Designing a minibinder against a Parcubacteria carbonic anhydrase

Target, carbonic anhydrase from the Parcubacteria group: MDHNCSTLVLCCMDWRLSPPQANLDEVLLKNNIVEPSGFDRVIIGGGVKSLASAEKETDIAFVIRQLDIGDTLHHVKKMVLINHSDCGAYGGSASFKSVDAEHQFHFEELNKAAKLIRTKYPNIEVQSYVAHLELKDQKWSVYLINKLG

Starting binder: MSERERELYEDAAAALRFILAVVILESGPSTPEQIRRAAREIARGAREVAETVGVSPETIVEILESMARERAEDPIKSEVLRLAVEFFRELARQ

Backbone model:
């Protein structure tokens, strides 16, 4: 029980997602996506890129070892996958025709990763979100995009 | 190859890399028996990938053979993948 938590979050290392810029953790708490008691963080450049579109199985294996810690040692019941807008690992927002196209692409990446994760961890709930970065008055903020459809 | 065909190929390839990663991590094959067991697991997964992504058995074989060639300097992984092609062909023949 000493190491247990309910939720593991997999997201990108992007500096804009954390204080003093935005605060993704606070957004997750406010939206009841993670628990106030605490949650695991797996922070990797590109978010789910290393699962959804990895070029090497060794990168995938490294990520799986992290998720295994959450599953077998911390007994998490939920894994939350988050990609963010303007992610450099995907070439940034300039690579897309529009904001909506960028969000749709990231949801497709998240869906691919979620399917793979559900296969390996059939008893764990998987949730996916796109975190949209917005610059206002020289400071980054972040909000979650709801998937419709 | 059309844009759609490229997307399906890349999706199938990503899924097969994931399966390889999981099988190697969990089994760590080193003996001939372990290698064959790992190859069977990959072949079963490959059949699921073909159905789920919607690619032909020939496309799956092409991807697995490409993966084996890319790993020619790793005798365990390349042999696992070579055997996986053989087992996948047996499964696909129905």

All structures and binding effects here are computed predictions, not experimental measurements.

The first variant has methionine in place of the binder's Leu20, leucine in place of Val22 and tyrosine in place of Arg71. Leu20 rests against target Glu57, Arg71 forms a salt bridge with it, and Val22 grazes target Ile64 and Lys120. How does the variant fare against the starting design, our incumbent?

Prediction: It fares far worse, with no reliable placement on the target. Losing the positive charge beside Glu57 may matter, but the swaps cannot be separated.

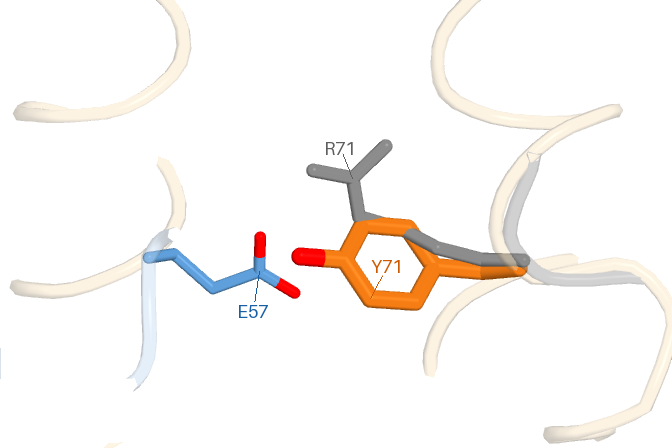
Tyrosine in place of Arg71, overlaid on the earlier pose near target Glu57, with the old side chain gray, the new one orange and target residues blue. Dashes in these pictures mark polar contacts in a single prediction; some don't hold up in repeat predictions, and the text doesn't count them.

Binder Arg17, in the first helix, hydrogen-bonds to the backbone of target loop residues Ala54 and Glu55. Does tryptophan in its place strengthen predicted binding?

Prediction: No, binding gets far weaker, and the pose is uncertain. In this setting, the ring apparently cannot make up for arginine's hydrogen bonds.

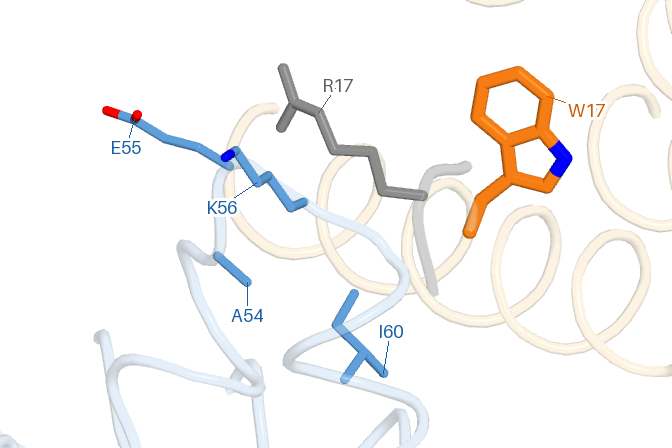
Tryptophan in place of Arg17, overlaid on the earlier pose near target Ala54, Glu55, Lys56 and Ile60.

Next, valine replaces that loop-binding Arg17, isoleucine replaces Phe18, histidine replaces Ala21 and phenylalanine replaces the lightly engaged Val22. Phe18 lies against target Leu51, Ile60, Ile64 and Leu116, and Ala21 against target Glu57, Ile60 and Ala61. Is the modelled affinity enhanced?

Prediction: No, it is greatly diminished, and no dependable pose emerges. Poorer hydrophobic filling at 18, crowding at 21 and the loss of arginine are all plausible causes.

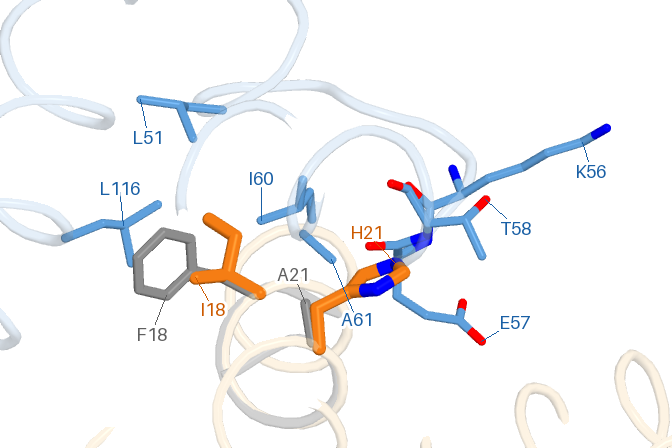
Isoleucine and histidine in place of Phe18 and Ala21, overlaid on the earlier pose near target Leu51, Glu57, Ile60, Ala61 and Leu116.

Binder Ala15 just reaches target Leu116. Would leucine in its place, with glycines in place of Arg17 at the target loop and Ala21 by target Ile60, be preferred over the incumbent?

Prediction: No, the incumbent binds far better, and the variant has no trustworthy pose. Glycines give up side-chain contacts and may also loosen the helix.

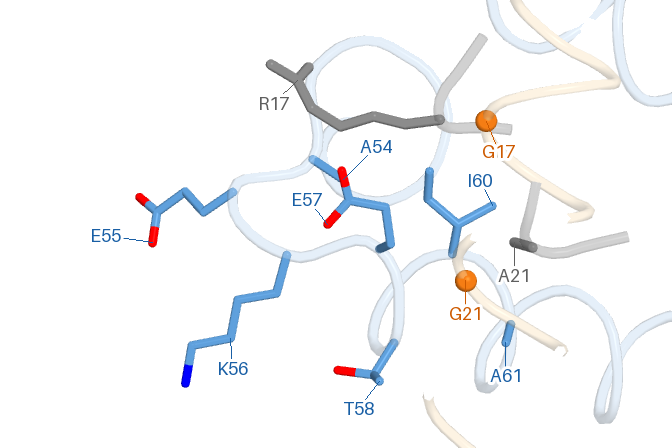
Glycines in place of Arg17 and Ala21, near target Ala54, Glu55, Glu57, Ile60 and Ala61.

Binder Asp11 pairs with target Lys112, Arg17 holds the target loop, and Arg71 pairs with target Glu57. How does a variant with glutamate, tyrosine and leucine in their respective places fare?

Prediction: It fares far worse, and its position is unresolved. Glutamate keeps the charge at 11, so the lost arginines are the likelier cause.

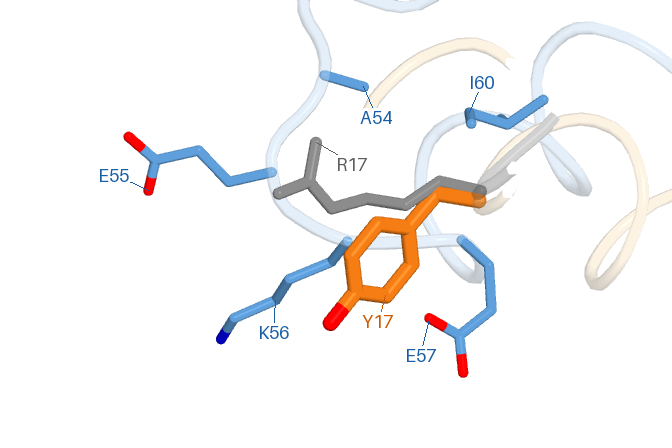
Tyrosine in place of Arg17, overlaid on the earlier pose near target Ala54, Glu55, Glu57 and Ile60.

Does serine in place of Ala15, which brushes target Leu116, strengthen predicted binding?

Prediction: No, binding stays roughly where it was, and the incumbent remains. Serine makes the same marginal contact, suggesting that either small residue suits this edge of the interface.

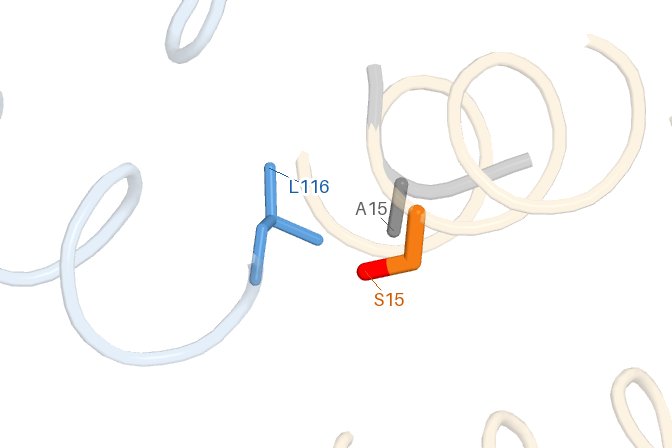
Serine in place of Ala15, beside target Leu116.

Now glycine replaces Asp11, leucine replaces Arg17 and histidine replaces Glu26. The old residues respectively engage target Lys112, the target loop backbone and, through a salt bridge, target Lys120. Is the computed affinity enhanced?

Prediction: No, it is sharply diminished, with no credible pose. Removing so much charge pairing and hydrogen bonding probably costs too much, though no single swap can be blamed.

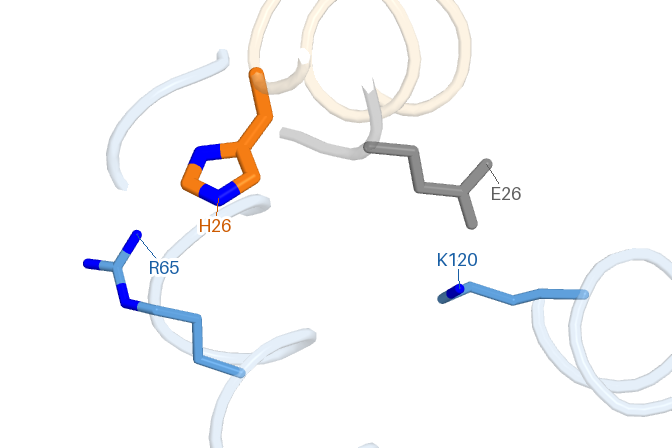
Histidine in place of Glu26, overlaid on the earlier pose near target Arg65 and Lys120.

Lys77, in the binder's fourth helix, joins Arg71 in pairing with target Glu57. Would alanine in its place be preferred?

Prediction: No, the incumbent binds better, and the variant's placement is uncertain. This lone swap suggests that Glu57 benefits from lysine's charge and reach even with Arg71 present.

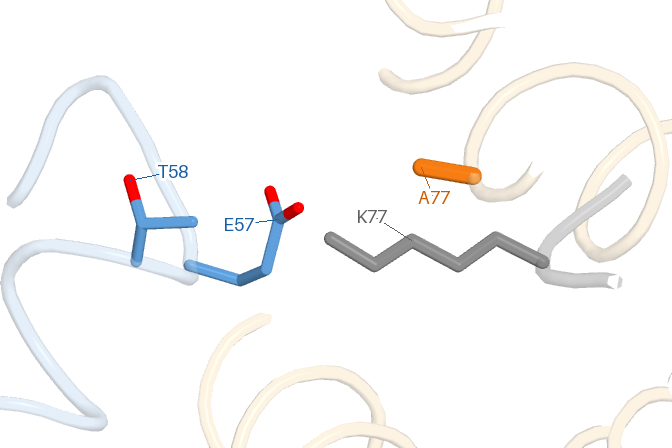
Alanine in place of Lys77, near target Glu57 and Thr58.

How does valine in place of Arg17, the binder's link to the backbone of target Ala54 and Glu55, fare on its own?

Prediction: It fares far worse, without a reliable pose. Valine is probably too short to reach the loop, and its side chain cannot hydrogen-bond. This swap alone could account for the third variant's loss.

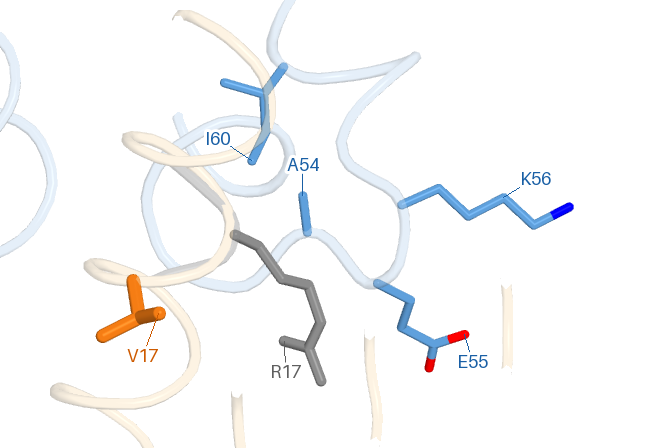
Valine in place of Arg17, overlaid on the earlier pose near target Ala54, Glu55, Lys56 and Ile60.

Ala14, in the binder's first helix, only skims target Ala52. Does arginine in its place strengthen predicted binding?

Prediction: Yes, it strengthens binding, and this variant becomes the incumbent. Arg14 hydrogen-bonds to the backbone of target Ala52 and lies along that residue, Lys112 and Leu116. Its reach seems to outweigh both the like charge of Lys112 and the loss of binder Asp11's salt bridge to it. Binder Arg17 also shifts, releasing target Ala54 and meeting Ile60.

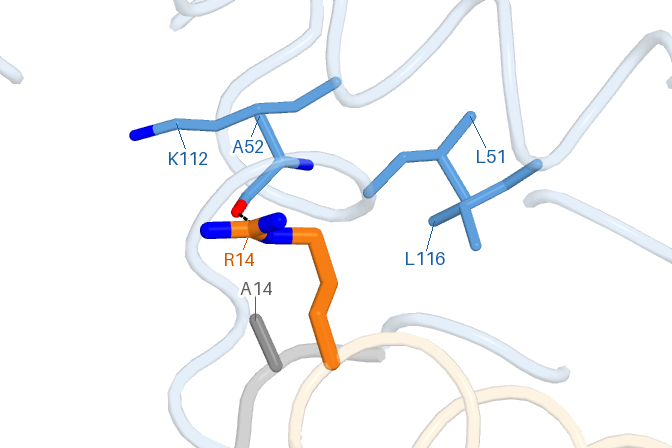
Arginine in place of Ala14, near target Leu51, Ala52, Lys112 and Leu116.

In this incumbent, Val22 leans on target Lys120. Does aspartate in its place enhance the modelled affinity?

Prediction: Yes, it is enhanced, and the swap is kept. Asp22 contacts target Ile64 and forms a salt bridge with Lys120, which binder Glu26 relinquishes. Charge pairing from the first helix probably offsets the nearby negative charge of target Asp68. Binder Arg17 again hydrogen-bonds to target Ala54.

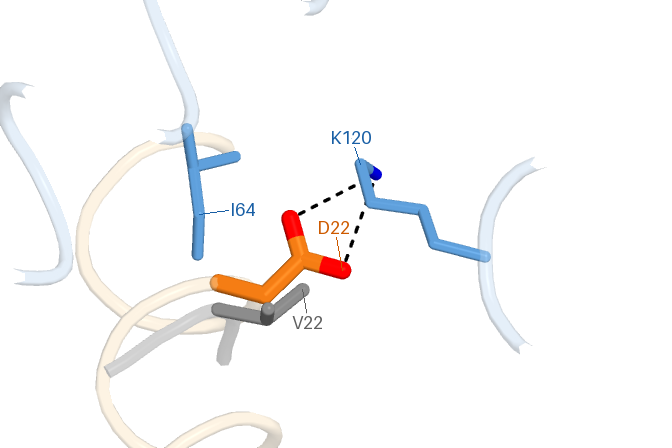
Aspartate in place of Val22, near target Ile64 and Lys120.

The next variant has tryptophan in place of Arg17, glycine in place of Leu25 and glutamate in place of Arg44. Arg17 holds the target loop and touches Glu57 and Ile60. Leu25, in a binder loop, covers target Ala61, Ile64 and Arg65, while Arg44 makes no lasting contact. Would this variant be preferred?

Prediction: Yes, it binds better, and all three swaps carry forward. Trp17 spreads across target Ala54 through Glu57 and Ile60, hydrogen-bonding to Glu57. Gly25 only grazes target Ala61, and Glu44 stays clear. Tryptophan alone was predicted to hurt the starting design, so its value seems to depend on context. Arg14, Asp22 or the smaller residue at 25 may let the ring settle.

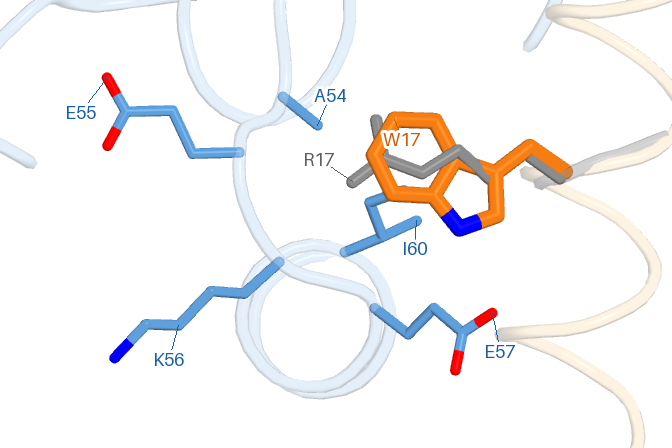
Tryptophan in place of Arg17, against target Ala54, Glu55, Lys56, Glu57 and Ile60.

Binder Glu26 now makes only glancing contact with target Ala61, Phe62 and Arg65. How does aspartate in its place fare?

Prediction: It fares far worse, so the incumbent stays. Asp26 just reaches target Arg65, and binder Lys77 no longer rests against target Glu57. These small changes do not explain so large a drop.

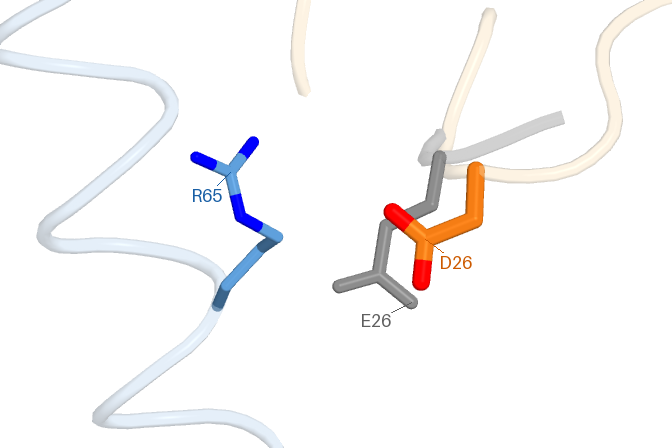
Aspartate in place of Glu26 near target Arg65, with the earlier binder overlaid on the new pose.

Aspartate in place of that lightly engaged Glu26 now comes with glutamate in place of Asp11, isoleucine in place of Leu20 and arginine in place of Ser66. Asp11 currently pairs with target Lys115, Leu20 brushes target Glu57, and Ser66 has no steady contact. Is predicted binding strengthened?

Prediction: Yes, it is, and this variant becomes the incumbent. Asp26 sits against target Ala61, and both it and binder Asp22 form salt bridges with target Arg65. Glu11, Ile20 and Arg66 behave much like their predecessors. The new charge pairing may explain the gain, but Asp26 evidently needs help from its companions, and which one is unclear.

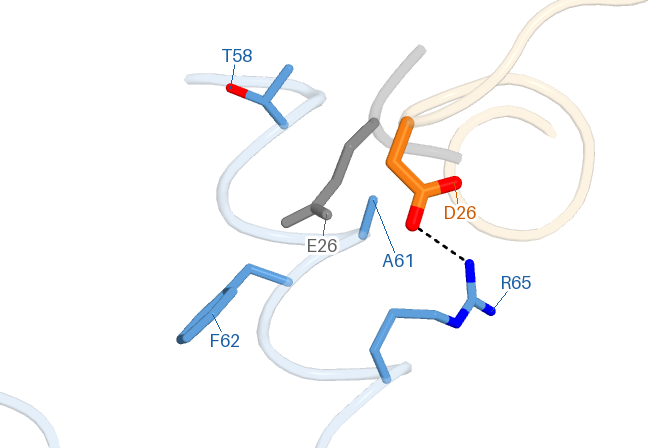
Aspartate in place of Glu26, near target Thr58, Ala61, Phe62 and Arg65.

Binder Glu11 pairs with target Lys115, Arg14 lies along target Ala52 and Lys112, and Ile20 skims target Glu57. Do leucines in place of Glu11 and Arg14, with tyrosine in place of Ile20, enhance the computed affinity?

Prediction: No, it is greatly diminished, and the pose becomes uncertain. Leucine can supply neither the salt bridge nor arginine's reach, though the bulk of tyrosine could also contribute.

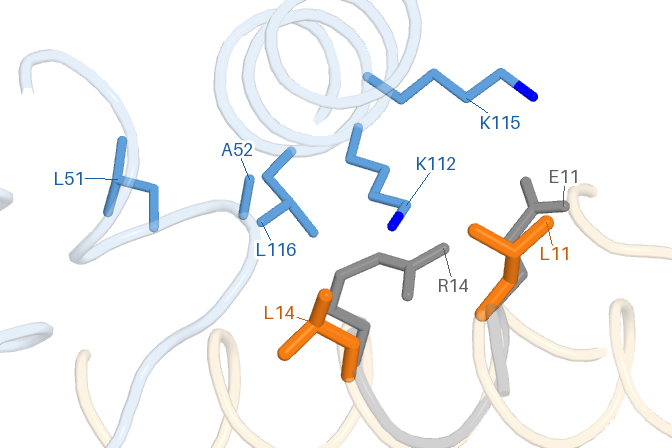
Leucines in place of Glu11 and Arg14, overlaid on the earlier pose near target Ala52, Lys112, Lys115 and Leu116.

The best design overall is the fourteenth variant, predicted to bind far better than the start, with a confidently modelled interface: MSERERELYEEAARALWFIIADVIGDSGPSTPEQIRRAAREIAEGAREVAETVGVSPETIVEILERMARERAEDPIKSEVLRLAVEFFRELARQ

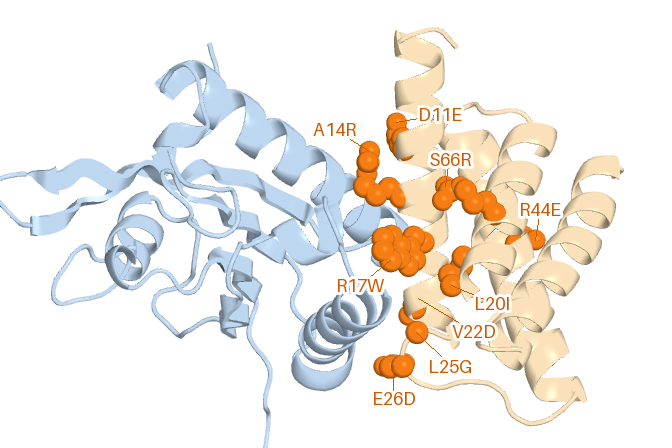
The final complex, with the target pale blue, the binder pale orange and side chains that differ from the start as orange spheres.

The predictions favor a hydrophobic center ringed by charge pairs. At the center, binder Phe18 meets target Leu51, Ile64, Leu116 and Lys120, and a small Ala21 meets target Ile60, although neither was varied alone. Binder position 17 needs a large side chain that can hydrogen-bond around target residues 54 to 57: arginine in the starting context, tryptophan in the final one. Position 14 favors arginine reaching along target Ala52 and Lys112.

Around this center, the models favor acidic binder residues at 11 for target Lys115, at 22 for target Lys120 and Arg65, and at 26 for target Arg65, with basic residues at 71 and 77 for target Glu57. They argue against short side chains at 17, stripping away these charge pairs, and adopting Trp17 or Asp26 without the swaps that accompany them.